User: The target is ferrous iron transport protein A from Planctomycetota, and the binder is an antibody Fv.

Target sequence: MRFLRKVARMSSAISQTLPLELLATGEQGTVIEVDGDPNLVIRLEEIGLHSGVVVRMIQPGSPCILEINHQRYSFRFDESTQVFVDLTP

Starting design: VH: EVQLVESGGGLVQPGGSLRLSCAASGFTFSSYEMHWVRQAPGKGLEWVASINPRAGVTYYADSVKGRFTISADTSKNTAYLQMNSLRAEDTAVYYCAREYKDDDKKPKEALDYWGQGTLVTVSS VL: DIQMTQSPSSLSASVGDRVTITCRASQDISSRLAWYQQKPGKAPKLLIYSASSLQSGVPSRFSGSRSGTDFTLTISSLQPEDFATYYCQQIDEIGGDITFGQGTKVEIK

Co-folded model of the target and the binder:
């Protein structure tokens, strides 16, 4: 929830894990987990989307545009694949 | 009302160049993924290229990489396809199409509006 | 690379017939499949998205279904205006790549 990302308490900020698709335009998150179809997970890892990587939301929605390692990609995530991030203030 | 209007098709010699335009109206052009899809005479549909006009992200079919460039001008609500080093097999009707975008986050993954197409003929 | 294998490549049918067209994906694409109708000299028209969802303004005689990687477009009672070529289509989850089936031409018998 975007509201929770803006509340500046250390324990709340540390515990704010959210689905990648909930990032607003310009916000960043550190990937904690990529869960879903193994074949898609492998393809995501090949473009650098894996645990520990910082992603930035360029355009939310479906398709969404994400920036990963200074490259921009279109993504069409379905319900079978979840990417979780830790919000980066 | 959503409209897409292609222009710029014509007759060109092999090795020549053409620039196609797709003028868009009736929607927030910069927010939608746009595609070029072609159809050779008597043949099926073949995807050519895509662009997100706001983010500038582009993708190309292998058959056109290095020869074609997709671009967009958000101030004119227009997508372009610059086609260089044209070959006989590039002869087709070229359509621009908008990818369905939904604010409920569930992907639709379909092309909901298409232009009328513009004919490109590459012939010696 | 995802391949979309569409069958049959053509069929002949009469007004009132039930028509079934199939499309098989080379790998699991969930329900991420669309169907288009194209008449000669015209642009394709979206009929079905998300395997089974009817696009606004499309007659209810059109329906789509999925079983695993097999997708079916059904026209429950063929009308004169339904003689056309039909295409299935998917868009890759990453990037912008679109794959169409080769098409099925529905002709008057």
């Amino acid at each position: 929830m975007r509201f929770l990302r803006k509340v500046a308490r250390m324990s709340s900020a540390i515990s704010q894990t959210l689905p990648l698709e909930l990032l607003a335009t310009g916000e960043q998150g550190t990937v904690i987990e990529v869960d879903g179809d193994p074949n898609l997970v492998i393809r995501l890892e090949e473009i650098g989307l894996h645990s520990g990587v910082v992603v930035r939301m360029i355009q939310p929605g479906s398709p969404c545009i994400l920036e990963i390692n200074h490259q921009r990609y279109s993504f069409r995530f379905d319900e079978s694949t979840q990417v979780f991030v830790d919000l980066t203030p | 009302e959503v409209q897409l209007v292609e222009s710029g098709g014509g007759l060109v010699q092999p090795g020549g160049s053409l620039r196609l335009s797709c003028a868009a109206s009736g929607f927030t052009f910069s927010s939608y993924e746009m595609h070029w899809v072609r159809q050779a005479p008597g043949k099926g549909l073949e995807w050519v290229a895509s662009i997100n006009p706001r983010a500038g992200v582009t993708y190309y079919a292998d058959s056109v990489k290095g020869r074609f460039t997709i671009s967009a001008d958000t101030s004119k609500n227009t997508a372009y396809l610059q086609m260089n080093s044209l070959r006989a097999e590039d002869t087709a009707v070229y359509y621009c199409a908008r990818e369905y975008k939904d604010d409920d986050k569930k992907p639709k993954e379909a092309l909901d509006y298409w232009g009328q197409g513009t004919l490109v003929t590459v012939s010696s | 690379d995802i391949q979309m294998t569409q069958s049959p490549s053509s069929l002949s049918a009469s007004v009132g017939d039930r028509v079934t067209i199939t499309c098989r994906a080379s790998q699991d694409i969930s329900s991420r499949l669309a169907w288009y109708q194209q008449k000669p000299g015209k642009a394709p028209k979206l009929l079905i998205y998300s395997a089974s969802s009817l696009q606004s303004g499309v007659p209810s005689r059109f329906s789509g279904s999925r079983s695993g990687t097999d997708f079916t477009l059904t026209i429950s009672s063929l009308q004169p205006e339904d003689f056309a070529t039909y295409y299935c289509q998917q868009i890759d989850e990453i990037g912008g790549d679109i794959t169409f089936g080769q098409g099925t031409k529905v002709e008057i018998k």

What does the site look like?

Advisor: It combines a helical patch (Leu40, Arg43, Leu44), a strand surface (Gln59, Ile65, Arg72 to Phe75) and loops carrying Pro63, Arg76 and the acidic Asp78 and Glu79. Binder residues are marked VH or VL and numbered sequentially along each chain; unmarked residues are the target's. All structures and binding outcomes here are computed, not measured.

User: Each trial modifies the template, the best design so far. Is VL Ile94→Trp predicted to bind more tightly or more loosely than the starting design?

Advisor: Far more loosely, so the template stays. VL Ile94, in CDR-L3, nestles against Leu40, Arg43, Leu44 and Phe75. With tryptophan, the model finds no reliable binding arrangement. The indole is probably too bulky for this mostly hydrophobic patch.

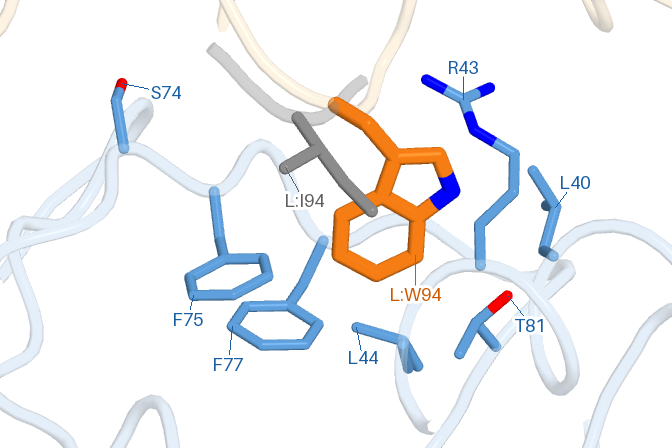
VL Ile94→Trp near Leu40, Arg43, Leu44 and Phe75, with the old side chain gray, the new one orange and target residues blue. Dashes in these pictures mark polar contacts in a single prediction; only those that persist from model to model count as bonds in the text.

User: Where does VH Tyr59→Asn/VH Tyr100→Thr/VH Pro107→Val/VL Gly95→Asn stand relative to the template?

Advisor: Behind it in predicted binding, so it is dropped. VH Tyr59 in CDR-H2 hydrogen-bonds to the Ser74 backbone, and the VL Gly95 backbone bonds to Ser74 and Arg76. VH Tyr100 and VH Pro107 in CDR-H3 only graze the target's loops. The variant cannot be placed with confidence. Disturbing the bonds around Ser74 may matter, but no substitution is isolated.

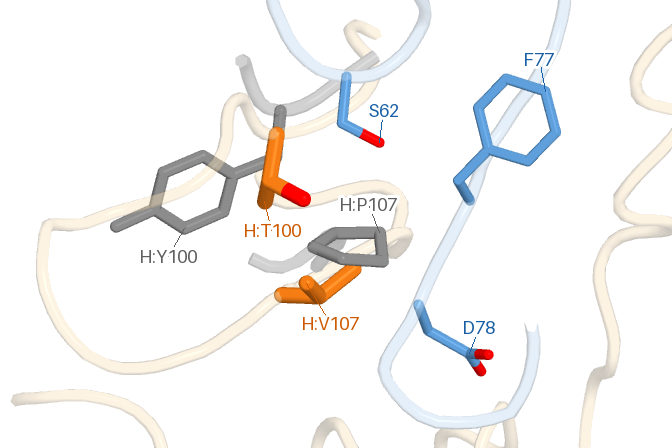
VH Pro107→Val and VH Tyr100→Thr near Ser62, Phe77 and Asp78.

User: If VH His35→Pro/VH Glu99→Met/VH Lys106→Arg/VL Gly95→Leu were the only difference, would binding remain the same?

Advisor: No, it is predicted to decrease sharply, and the template stands. In CDR-H3, VH Glu99 forms a salt bridge with Arg76, and VH Lys106 with Glu79; VH His35 in CDR-H1 brushes Arg76. No dependable complex emerges for the variant. Methionine cannot pair with a charge, proline may distort the fold, and leucine may crowd VL position 95; any could contribute.

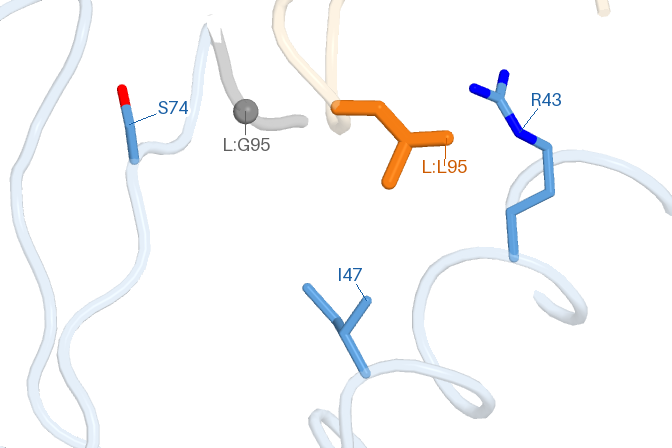
VL Gly95→Leu near Arg43, Ile47 and Ser74.

User: Does VH Ser31→Asn/VL Ser30→Arg make it bind better?

Advisor: Yes, predicted binding goes up, and this becomes the template. In CDR-L1, VL Ser30 hardly reaches Asp78, whereas arginine forms a salt bridge with it and hydrogen-bonds to Ser80. In CDR-H1, VH Asn31 loses the backbone hydrogen bond that serine made to Gln59. The positive charge beside an acidic loop is the likelier benefit, though neither is tried alone.

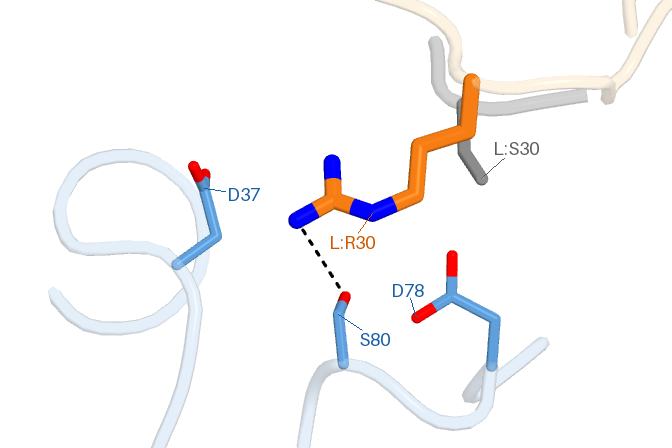
VL Ser30→Arg near Asp37, Asp78 and Ser80.

User: Describe the change in predicted affinity from VH Glu99→Gly/VH Lys106→Arg/VH Pro107→Trp/VL Glu93→Gln.

Advisor: Predicted affinity falls, so none is kept. VH Gly99 gives up the Arg76 salt bridge and Pro63 contact, and VH Arg106 makes no lasting contact. VH Trp107 lies against Ser62 and Pro63, where proline met Phe77 and Asp78. In CDR-L3, VL Gln93 replaces a like-charge approach to Asp78 with a hydrogen bond. The losses, which extend to the VL Arg30 salt bridge and VH contacts with Pro63 and Ile65, seem to outweigh that.

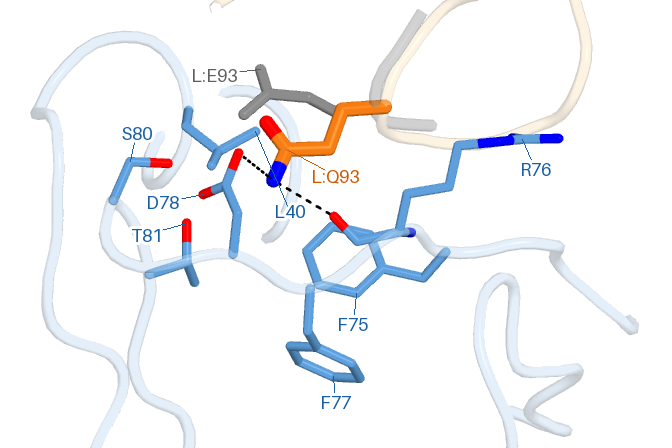
VL Glu93→Gln near Leu40, Phe75, Arg76 and Asp78.

User: Is VH Val57→Thr likely to strengthen binding?

Advisor: No, it is predicted to weaken it, and valine stays. Both residues rest against Arg72 from CDR-H2, so the contacts don't explain the drop. Threonine swaps a methyl for a hydroxyl, which may suit the nonpolar surroundings near Ile65 less well.

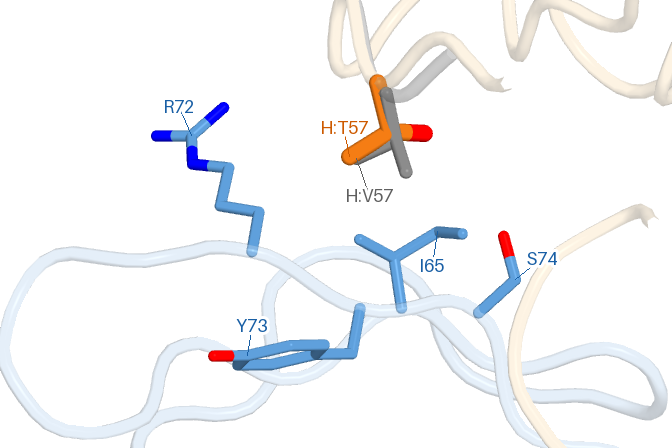
VH Val57→Thr near Ile65, Arg72, Tyr73 and Ser74.

User: Does VH Ala55→Phe/VH Val57→Asn bind more tightly or more loosely?

Advisor: Much more loosely in the prediction, so it is set aside. In CDR-H2, VH Ala55 sits against Ile65 and VH Val57 against Arg72; the variant's position on the target is uncertain. Phenylalanine may not fit, and asparagine, like threonine, adds polarity where valine seems preferred.

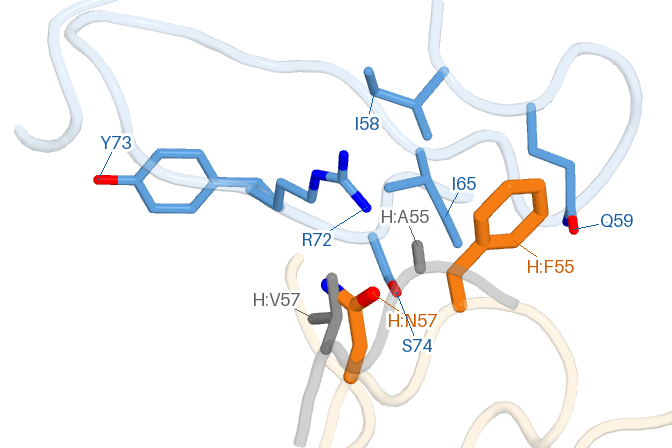
VH Ala55→Phe and VH Val57→Asn near Gln59, Ile65 and Arg72.

User: Where does VL Glu93→Pro stand?

Advisor: Ahead in predicted binding, making it the new template. Proline retains the Leu40 contact and the backbone hydrogen bond with Arg76, now also leans on Arg76, and removes a negative charge near Asp78. Less repulsion and a stiffer CDR-L3 plausibly explain the gain. It comes even though VL Arg30 loses its bonds to Asp78 and Ser80, and VL Asp92 its backbone bond to Arg76.

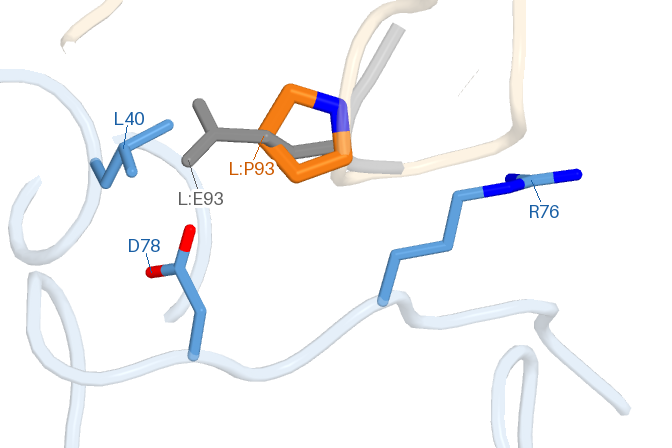
VL Glu93→Pro near Leu40, Arg76 and Asp78.

User: With only VH Lys105→Asn changed, would binding remain the same?

Advisor: Yes, it is predicted to stay about the same, and the template is unchanged. This CDR-H3 lysine only skims Met1 and Ser62. Asparagine skims those and Gly61, so little appears to be gained or lost.

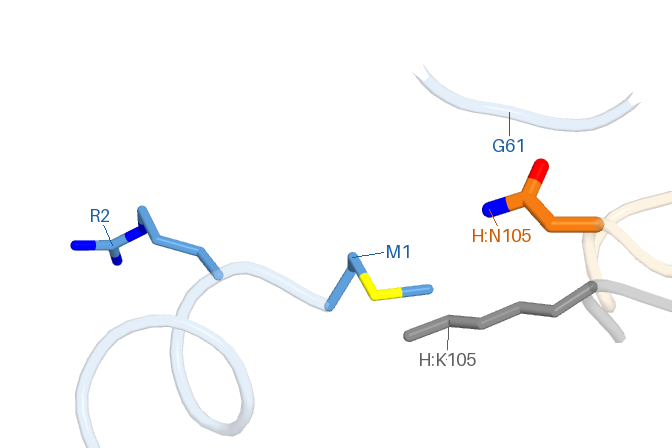
VH Lys105→Asn near Met1, Arg2 and Gly61.

User: Does VL Arg30→Pro/VL Arg32→Tyr/VL Pro93→Glu/VL Gly96→Ala improve binding?

Advisor: No, it is predicted to bind worse and is discarded. VL Pro30 and VL Tyr32 both touch Asp78, but the salt bridge from VL Arg32 in CDR-L1 is gone, and VL Glu93 brings back the like charge. VL Ala96, like glycine, only brushes Arg76. VH gains contacts with Gln59, Pro60 and Pro63, apparently too little to offset a poorer charge match with the acidic loop.

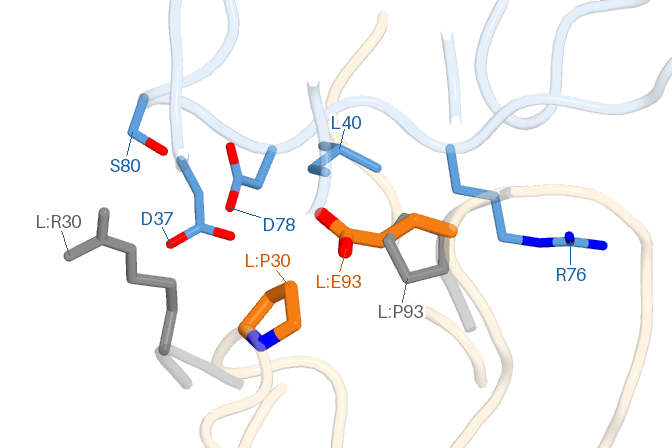
VL Pro93→Glu and VL Arg30→Pro near Asp37, Leu40, Arg76 and Asp78.

User: How does predicted affinity change with VH Lys105→Asn/VH Glu109→Asp/VL Gly95→Asp/VL Asp97→Arg?

Advisor: It rises, and all four enter the template. VL Asp95 trades glycine's backbone bond with Ser74 for a salt bridge with Arg43, while VH Glu33 picks up a hydrogen bond to Ser74. VH Asn105 settles against Gly61, VH position 109 remains at the fringe of Arg76, and VL position 97 still has no stable contact. Since VH Lys105→Asn alone is neutral, the new salt bridge is a plausible but unproven cause. Evidently VL position 95 need not be glycine.

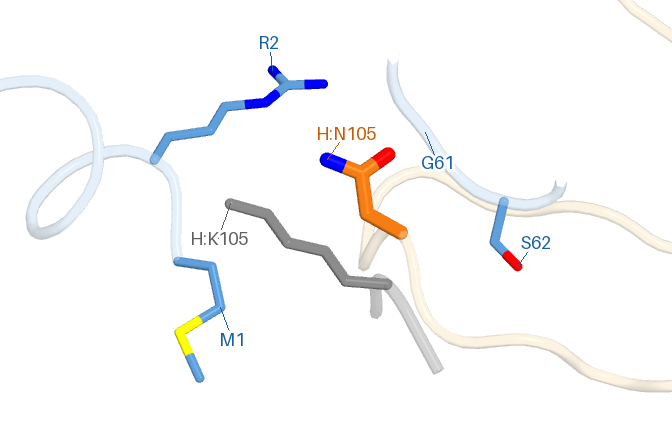
VH Lys105→Asn near Met1, Arg2, Gly61 and Ser62.

User: Is VL Ile94→Pro likely to strengthen binding?

Advisor: No, the prediction is a large weakening, so isoleucine stays. It covers Leu40, Arg43 and Leu44, whereas the proline variant yields no trustworthy arrangement. Proline offers less reach and constrains the backbone. Together with the tryptophan result, this suggests that the patch needs a particular shape as well as hydrophobicity.

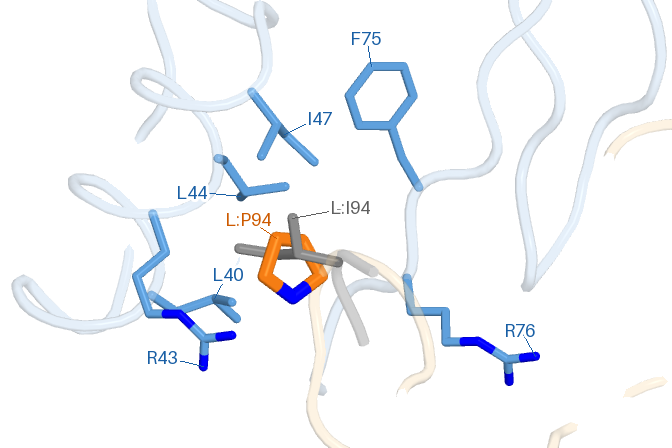
VL Ile94→Pro near Leu40, Arg43, Leu44 and Phe75.

User: Is VH Ala55→Asp/VL Arg32→Asn a tighter or looser binder?

Advisor: Far looser by prediction, and it is not retained. VH Ala55 contacts Ile65, while VL Arg32 pairs with Asp78 and hydrogen-bonds to Ser80. The variant has no convincing modelled complex. It puts a charge beside a hydrophobic residue and removes one beside an acid; either could be costly.

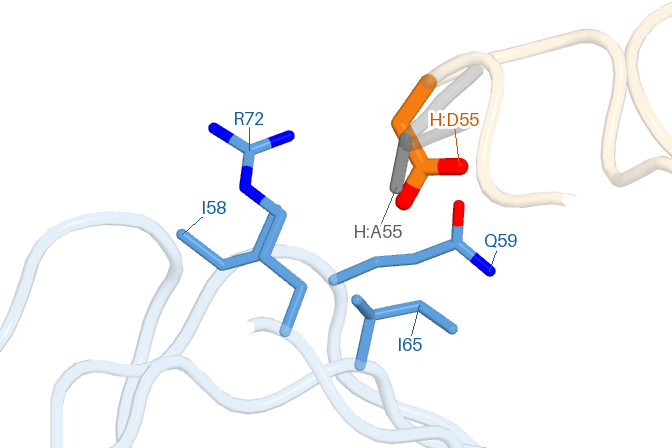
VH Ala55→Asp near Ile58, Gln59, Ile65 and Arg72.

User: Where does VH Asp103→Gln stand?

Advisor: About level with the template in predicted binding, so aspartate remains. Neither residue at this CDR-H3 position holds a persistent contact with the target, which probably explains why the charge matters little.

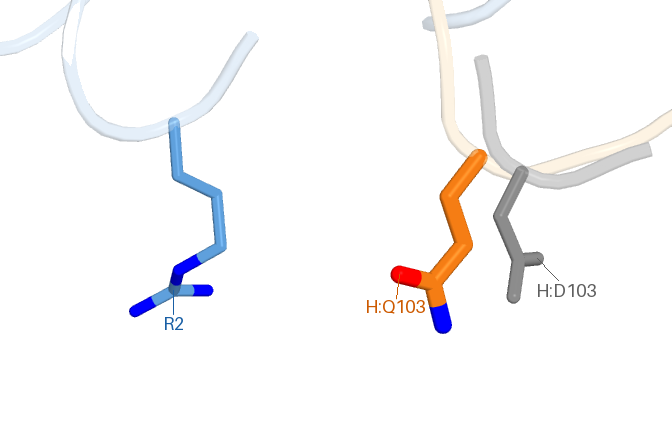
VH Asp103→Gln near Arg2.

User: If VH Arg54→Gly were the only difference, would binding remain the same?

Advisor: No, it is predicted to increase, and the substitution is kept. Arginine and glycine alike make only glancing contact with Gln59 from CDR-H2. The gains lie elsewhere: VH Asn52 and the VH Ser30 backbone hydrogen-bond to Gln59, and VH Glu99 meets Pro63. Removing a bulky side chain may let the loops settle closer.

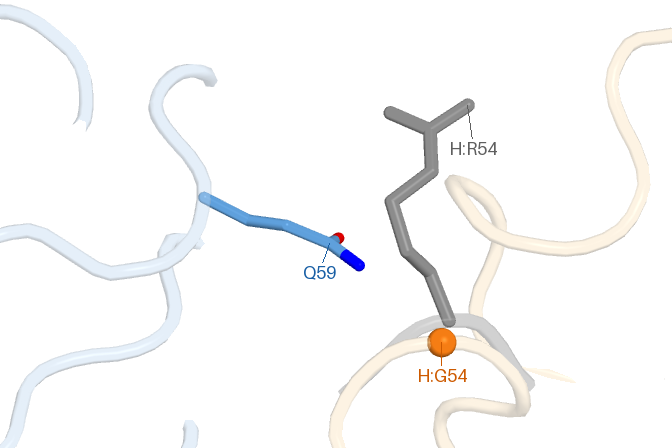
VH Arg54→Gly near Gln59.

User: Which design is best overall?

Advisor: That last variant, predicted to bind far better than the start, with a confidently modelled interface. It carries VH Ser31→Asn/VH Arg54→Gly/VH Lys105→Asn/VH Glu109→Asp and VL Ser30→Arg/VL Glu93→Pro/VL Gly95→Asp/VL Asp97→Arg.

Final design: VH: EVQLVESGGGLVQPGGSLRLSCAASGFTFSNYEMHWVRQAPGKGLEWVASINPGAGVTYYADSVKGRFTISADTSKNTAYLQMNSLRAEDTAVYYCAREYKDDDNKPKDALDYWGQGTLVTVSS VL: DIQMTQSPSSLSASVGDRVTITCRASQDIRSRLAWYQQKPGKAPKLLIYSASSLQSGVPSRFSGSRSGTDFTLTISSLQPEDFATYYCQQIDPIDGRITFGQGTKVEIK

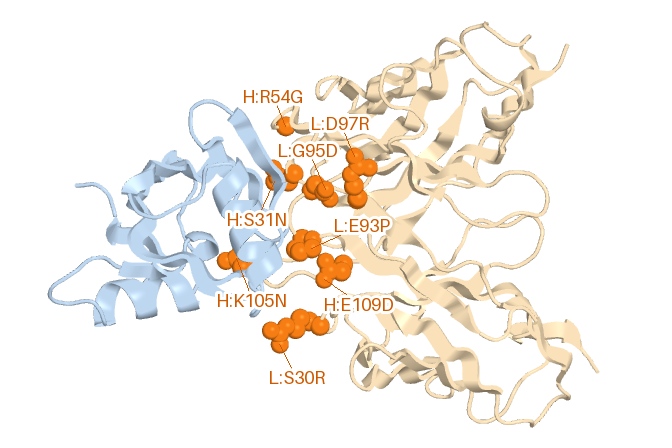
The whole final complex, with the target pale blue, the binder pale orange and side chains that differ from the start as orange spheres.

User: What does this target want from a binder?

Advisor: The predictions favor a closely fitted hydrophobic contact surrounded by matched charges. Isoleucine at VL 94 suits Leu40, Arg43 and Leu44, with proline beside it at VL 93. Acidic side chains meet the arginines: VL Asp92 and VL Asp95 at Arg43, and VH Glu33 and VH Glu99 at Arg76. Basic ones meet the acids: VL Arg32 at Asp78 and, in the final model, VL Arg30 at Asp37. Along the strands, the favored design has small nonpolar VH Ala55 and VH Val57 against Ile65, glycine at VH 54, and hydrogen bonds from VH Asn52 to Gln59 and VH Tyr59 to Ser74.

The predictions argue against tryptophan or proline at VL 94, polarity at VH 57 and negative charge near Asp78. Bulk or charge at VH 55, and removing the salt bridges from VH Glu99 or VL Arg32, also look unfavorable, though that evidence comes only from combined substitutions.